A binder at this site on a thioesterase from an Oceanospirillaceae bacterium faces a mixed chemical problem. Exposed strands offer nonpolar side chains and backbone hydrogen-bonding groups, while nearby helices carry charges of both signs. Covering the greasy surface risks burying polar groups without partners. All structures and binding outcomes here were computed, not measured.

Target sequence: MISLEQLKKDYVDVIPVVVKWGEMDAFQHVNNTVYIRYIEDGRLGIFERLGMAEDLRATNKGPIFASITCDYLAPVTYPDTVWVASNIQQTSDKKITLEQVIYSEKLGKLAAKATSLCIYYDYQALRSCEITKNISQALDELNS

Starting nanobody: EVQLVESGGGLVQAGGSLRLSCVASGITFGSYSMAWYRQPPGNERDWVATIYKENTAYADSVKGRFTVSRDNAKNTLYLQMNSLEPEDTATYYCWDSRRRIWGQGTLVTVSS

Co-folded model of the target and the binder:
């Protein structure tokens, strides 16, 4: 059983997301699609931390979301705060992989676990490309 | 050069209030997370509060008494501390997650 303190040590980025009453569906739990939106919040937060938006403006190159696998481990209910914890690494010259979890403060345990794949993309040429040097360096520094 | 400078610490009686500020220079605040930590005398640095966009979260020991906020136009992070207790005595640090930097700290002493 992982604690919030240990989560902050094991993952390079950990952000809070406050659960909203309107995110629950008719079964009185947060809907599965909302878990994916929490995971997206964590992904976009770590991308901002790496400077991807600035680099995209400079190079016209950035990630495209390719796939996600999400294991739903526990139901989240309002009120709660969840923590999206993310690890990220370059897994090829073009690929970035994220390993992310959702931790529920109320439940005191993981509510979801996800693996996401992004492919670097040239938005001017409209095809996949290598990850830029700036972002590869930022990833190396983040993981060092 | 990017620096974080905390201020607003001092001596206060139990039950009192203080507002801490953390001003950044050399950067513009974005939507990335920022946090307050504290280090009680002779102890390790403990997490206090985090703000990420409109989301805030607090350590159990400060919930209901402390409020974290930010003003991106002023590049300033705030910690409003109410109903202070002697156990809140610590050096308080600002943390910028994007650049992984700490401020120099501001001392808060709460007397009984």

Numbering runs sequentially along each chain, not by an antibody scheme. Replacements were all in the binder, and each mutant was built from and compared with the running best, initially the starting nanobody.

## Mutant 1: Y32P, N55H

Binder Y32 in CDR1 rested against target E48, while N55 in CDR2 covered target P16, V17 and V18 and hydrogen-bonded to the V18 backbone. Replacing both brought a large predicted loss, with no reliable pose. Proline may have distorted its loop, or histidine missed the backbone bond.

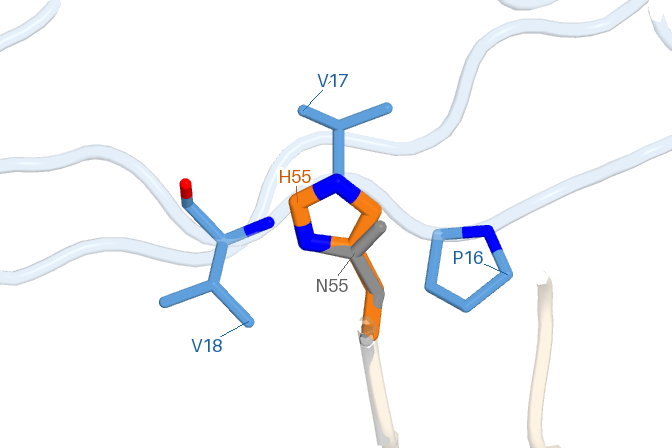
N55H on the earlier pose beside target P16, V17 and V18, with the old side chain gray, the new orange and the target blue. The close-ups each come from a single predicted structure, whose polar contacts are dashed; only those that persist from model to model count as bonds in the text.

## Mutant 2: Y52F, R98N

Y52 in CDR2 touched target I15, P16 and G45 and hydrogen-bonded to the target's D41 backbone. R98 in CDR3 lay against target R49 and formed a salt bridge with target E54. The predicted loss was large and the pose uncertain. Removing either the hydroxyl or the charge could have been responsible.

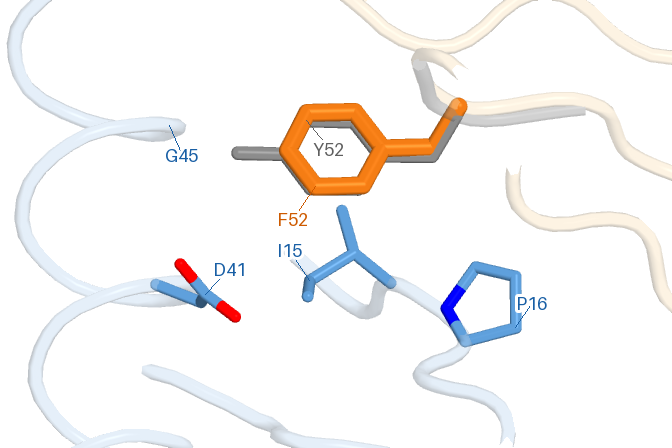
Y52F on the earlier pose, with target I15, P16, D41 and G45.

## Mutant 3: Y52I, N55A

Binder Y52 and N55 together covered the target strand from I15 to V18. This pair also suffered a large predicted loss. No dependable pose emerged, perhaps because both smaller side chains offered less surface and neither could hydrogen-bond.

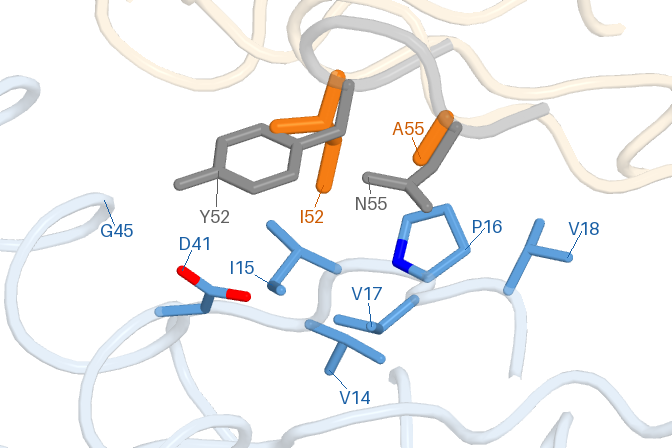
Y52I and N55A on the earlier pose, with target V14 to V18, D41 and G45.

## Mutant 4: E54D, T56R

In CDR2, the binder's E54 only grazed target K20, and T56 grazed target V18. A predicted gain made this mutant the running best. D54 held no lasting target contact and R56 still only brushed V18, so the contacts did not explain the gain.

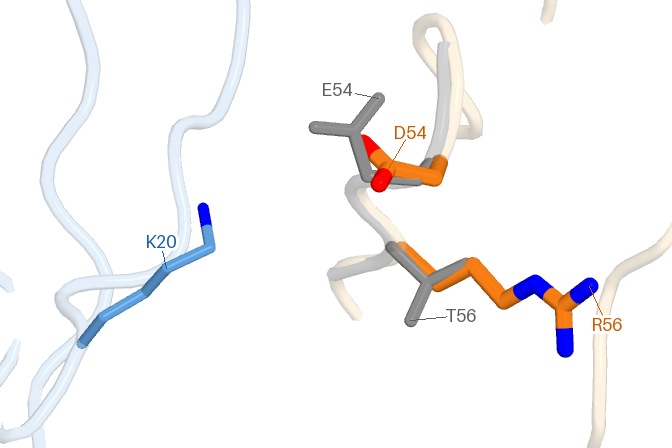
E54D and T56R, with target K20.

## Mutant 5: S33G, T50L

S33 in CDR1 lightly touched target V14 and I15, and T50 in CDR2 sat against target P16. The result was a large predicted loss, without a trustworthy pose. Glycine may have loosened CDR1, or leucine's branched shape may have fitted poorly.

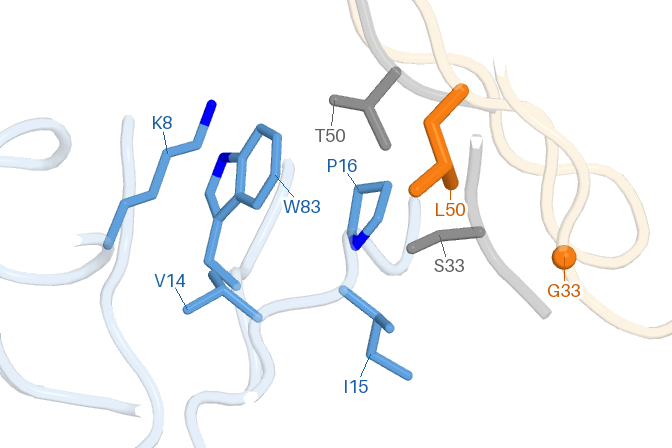
S33G and T50L, with target K8, V14, I15, P16 and W83.

## Mutant 6: Y32R, Y52S

Binder Y32 now only skimmed target E48, whereas Y52 contacted target I15, P16 and G45 and hydrogen-bonded to D41. Exchanging both tyrosines gave a large predicted loss and an unresolved pose. Serine probably left the nonpolar strand uncovered, although arginine may have contributed.

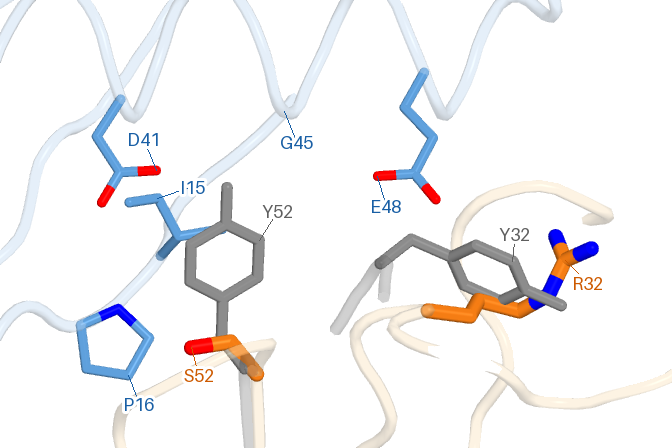
Y32R and Y52S on the earlier pose, with target I15, P16, D41, G45 and E48.

## Mutant 7: N55S, R98Y

Binder N55 held the target's V18 backbone, and R98 contacted target R49 and E54. A large predicted loss followed, with no credible pose. Serine may have been too short for the backbone bond, but the pair could not establish either replacement's effect.

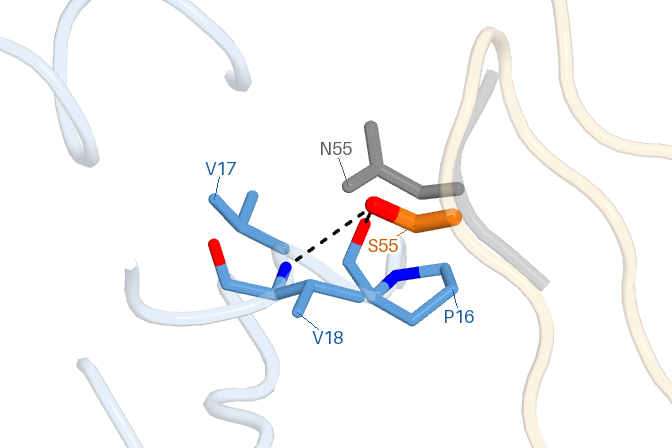
N55S, with target P16, V17 and V18.

## Mutant 8: Y32W, A57M

Binder Y32 had little contact beyond brushing target E48, while A57 in CDR2 nestled against target P16 and W83. Enlarging both produced a large predicted loss. The pose was unreliable, though methionine plausibly crowded a space suited to a methyl group.

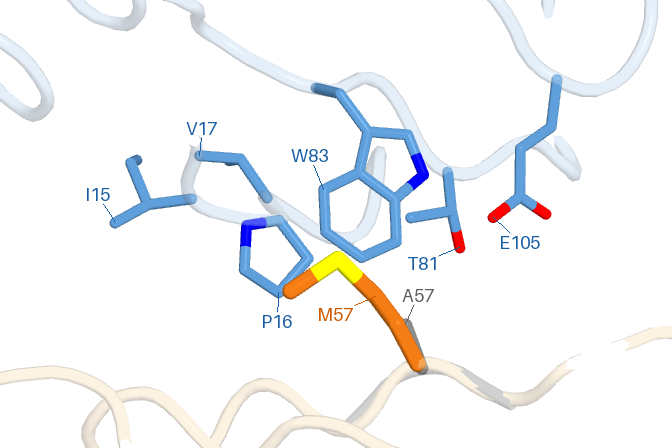
A57M on the earlier pose, with target I15, P16, V17, T81, W83 and E105.

## Mutant 9: S31H, T50Y

S31 in CDR1 hydrogen-bonded to target E48 through both backbone and side chain, and T50 touched target P16. This mutant showed a large predicted loss and no settled pose. Histidine may have disturbed the E48 bonds, or tyrosine buried an unpartnered hydroxyl.

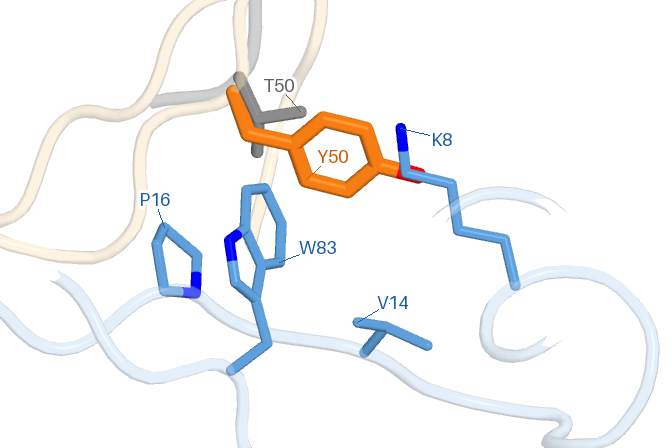
T50Y, with target K8, V14, P16 and W83.

## Mutant 10: S97Q

S97 in CDR3 hydrogen-bonded to target R49 through its own backbone. The single replacement yielded a predicted gain and was carried forward.

Q97 kept that bond and added others to target D13 and the V14 backbone, probably because its longer amide side chain could reach the strand. Binder Y32 gained a hydrogen bond to target D13 and packing against G45 and R49. These additions apparently outweighed losing the bonds from binder S31 to target E48 and the R98 salt bridge.

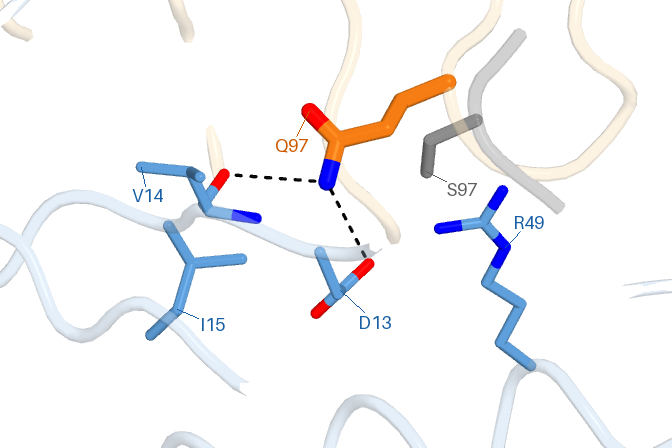
S97Q, with target D13, V14, I15 and R49.

## Mutant 11: Y52L, R98V

Binder Y52 now rested on target I15 and P16, while R98 lay along target R49 and bonded to it through the backbone. The aliphatic pair caused a large predicted loss, leaving the pose in doubt. Leucine may have matched the strand less well than a flat ring, or valine covered too little of R49.

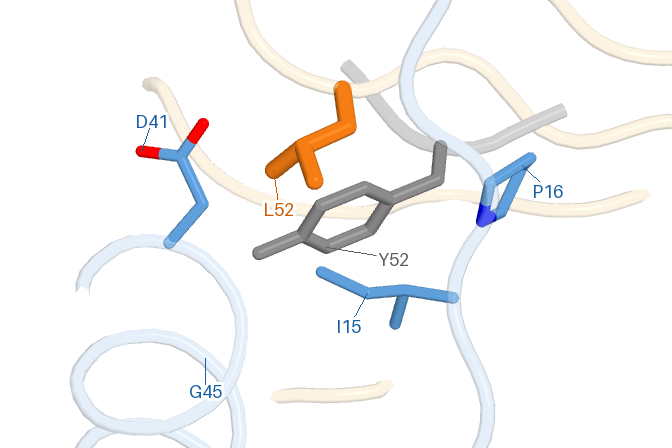
Y52L, with target I15, P16, D41 and G45.

## Mutant 12: Y32Q, T50W

Binder Y32 hydrogen-bonded to target D13 and touched G45 and R49, while T50 contacted target P16 and W83. With a predicted gain, this pair entered the running best.

W50 spread across target K8, V14, P16 and W83, and Q32 bonded to the target's G45 backbone while still touching R49. Binder S31 regained a bond to target E48, S33 bonded to the target's V14 backbone, and Q97 packed against target D13, although K53 lost a salt bridge to target D41. The broad indole may have filled this patch better than leucine or tyrosine could, but none was tested alone.

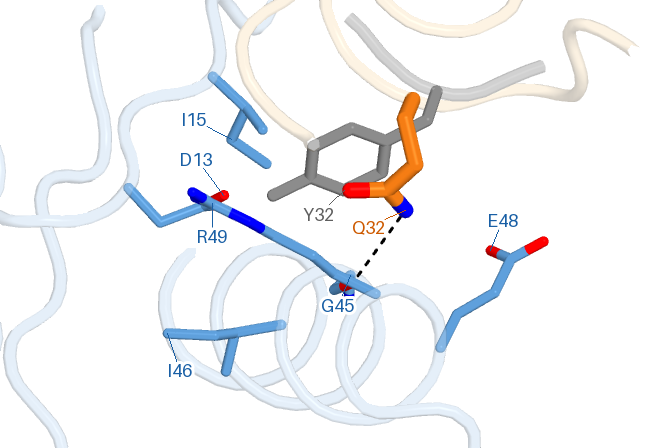
Y32Q, with target D13, I15, G45, I46, E48 and R49.

## Mutant 13: S33V, R98Y

Binder S33 hydrogen-bonded to the target's V14 backbone, and R98 retained its packing and backbone bond with target R49. The outcome was a predicted gain, and both replacements were kept.

V33 traded the hydrogen bond for nonpolar contact with target I15. Y98 preserved the R49 contacts and bonded to the target's G45 backbone, while binder Q32 lost its hold on both. Removing a positive charge beside R49 may have helped. R98Y had also appeared in mutant 7, so that loss probably reflected N55S or the different surrounding residues.

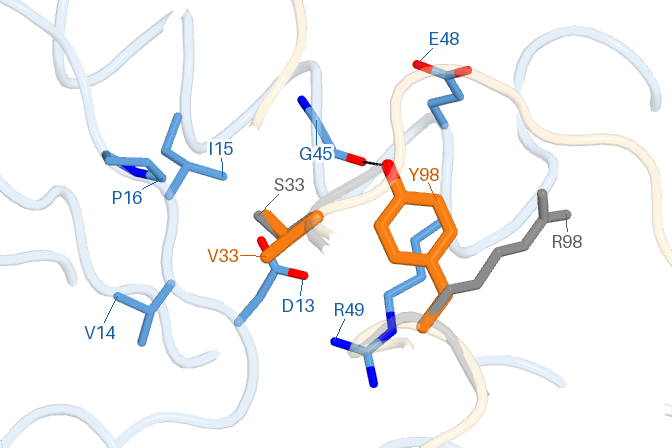
S33V and R98Y, with target D13 to P16, G45, E48 and R49.

## Mutant 14: Y52E

Binder Y52 still covered target I15 and P16. This one replacement was enough for a large predicted loss, with no convincing pose. A carboxylate probably suited neither those nonpolar residues nor nearby target D41. More broadly, every mutant lacking Y52 had lost, suggesting that both ring and hydroxyl mattered, though only glutamate was tested alone.

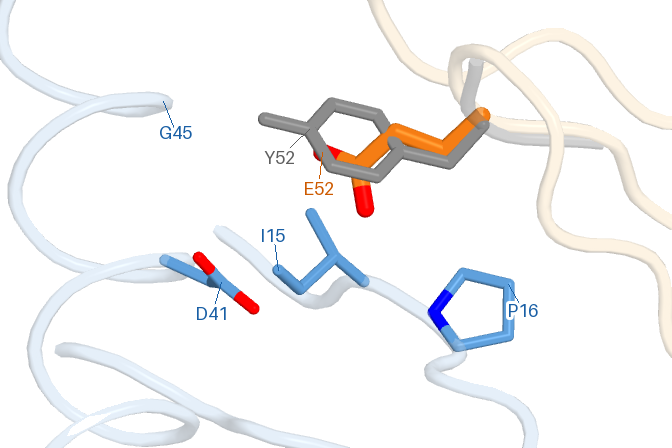
Y52E on the earlier pose, with target I15, P16, D41 and G45.

## Mutant 15: G30D, Y58R

G30 in CDR1 made only glancing contact with target E48, as did Y58 in CDR2 with target E105. Adding the two charges led to a large predicted loss and an indeterminate pose. Such faint contacts explained little, though aspartate might have repelled E48.

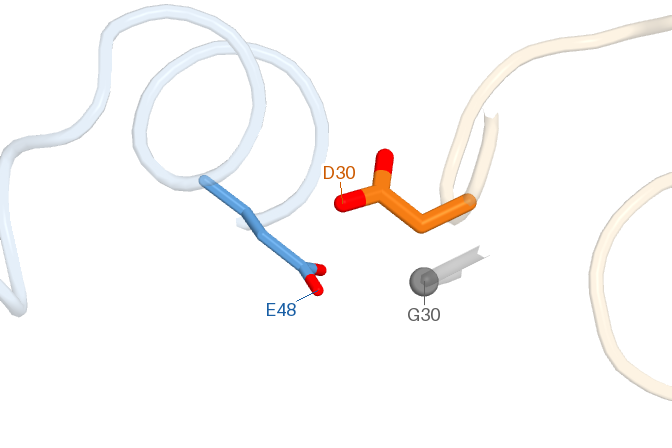
G30D, with target E48.

## Mutant 16: V33A, Y58E

Binder V33 pressed against target I15, and Y58 lay at the fringe of target E105. Again the predicted loss was large, and no pose could be trusted. Alanine may have weakened the packing, or glutamate been repelled by E105.

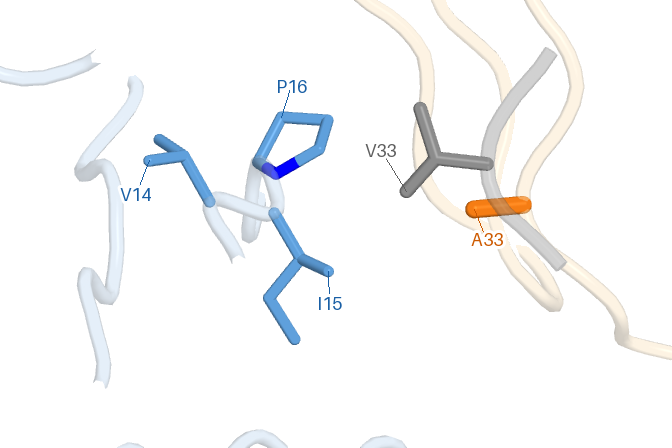
V33A, with target V14, I15 and P16.

## Mutant 17: G30A, Y98I

Binder G30 skirted target E48, while Y98 lay against target R49 and hydrogen-bonded to it and to the G45 backbone. The mutant incurred a large predicted loss, with no secure pose. Isoleucine could not supply the side-chain hydrogen bond, and alanine may have restricted a loop shape that glycine allowed.

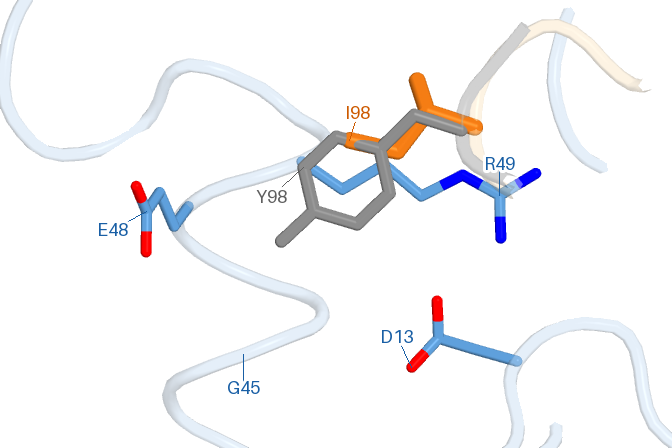
G30A's partner replacement Y98I on the earlier pose, with target D13, G45, E48 and R49.

## What the target wants

The overall best was mutant 13, carrying Y32Q, S33V, T50W, E54D, T56R, S97Q and R98Y. It showed a large predicted gain over the start and a confidently modelled interface.

Final nanobody: EVQLVESGGGLVQAGGSLRLSCVASGITFGSQVMAWYRQPPGNERDWVAWIYKDNRAYADSVKGRFTVSRDNAKNTLYLQMNSLEPEDTATYYCWDQYRRIWGQGTLVTVSS

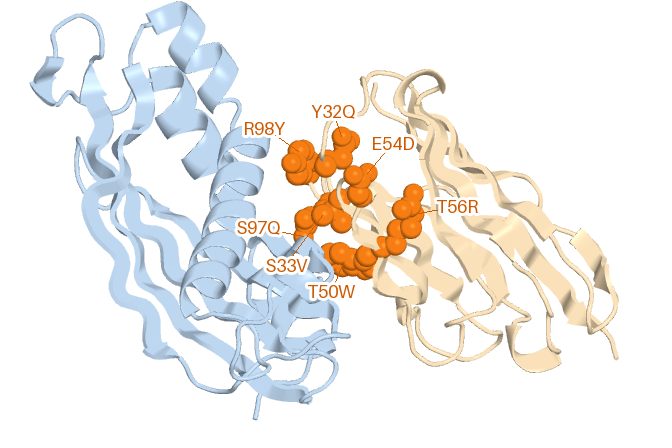
The final complex, with the target pale blue, the binder pale orange and the changed side chains as orange spheres.

The predictions favored covering the target's V14 to V18 strand and W83 with closely matched shapes: broad W50, aromatic Y52, compact V33 and small A57 on the binder. They also favored neutral polar side chains that reached the target backbone, with binder N55 bonding to V18, Q97 to V14 and Y98 to G45. Q97 had the clearest evidence, having gained on its own.

Around this core, binder S31 bonded to target E48, framework W47 contacted target L4, E5 and W83, and K63 paired with target E105. Binder R100 held target L142 despite lying near the like charge of R49.

The predictions argued most directly against an acid at binder position 52. Less certainly, since those replacements came in pairs, they disfavored other changes to Y52, replacing N55, G30 or Y58, enlarging A57, shrinking position 33 to glycine or alanine, and placing branched aliphatic side chains at 98.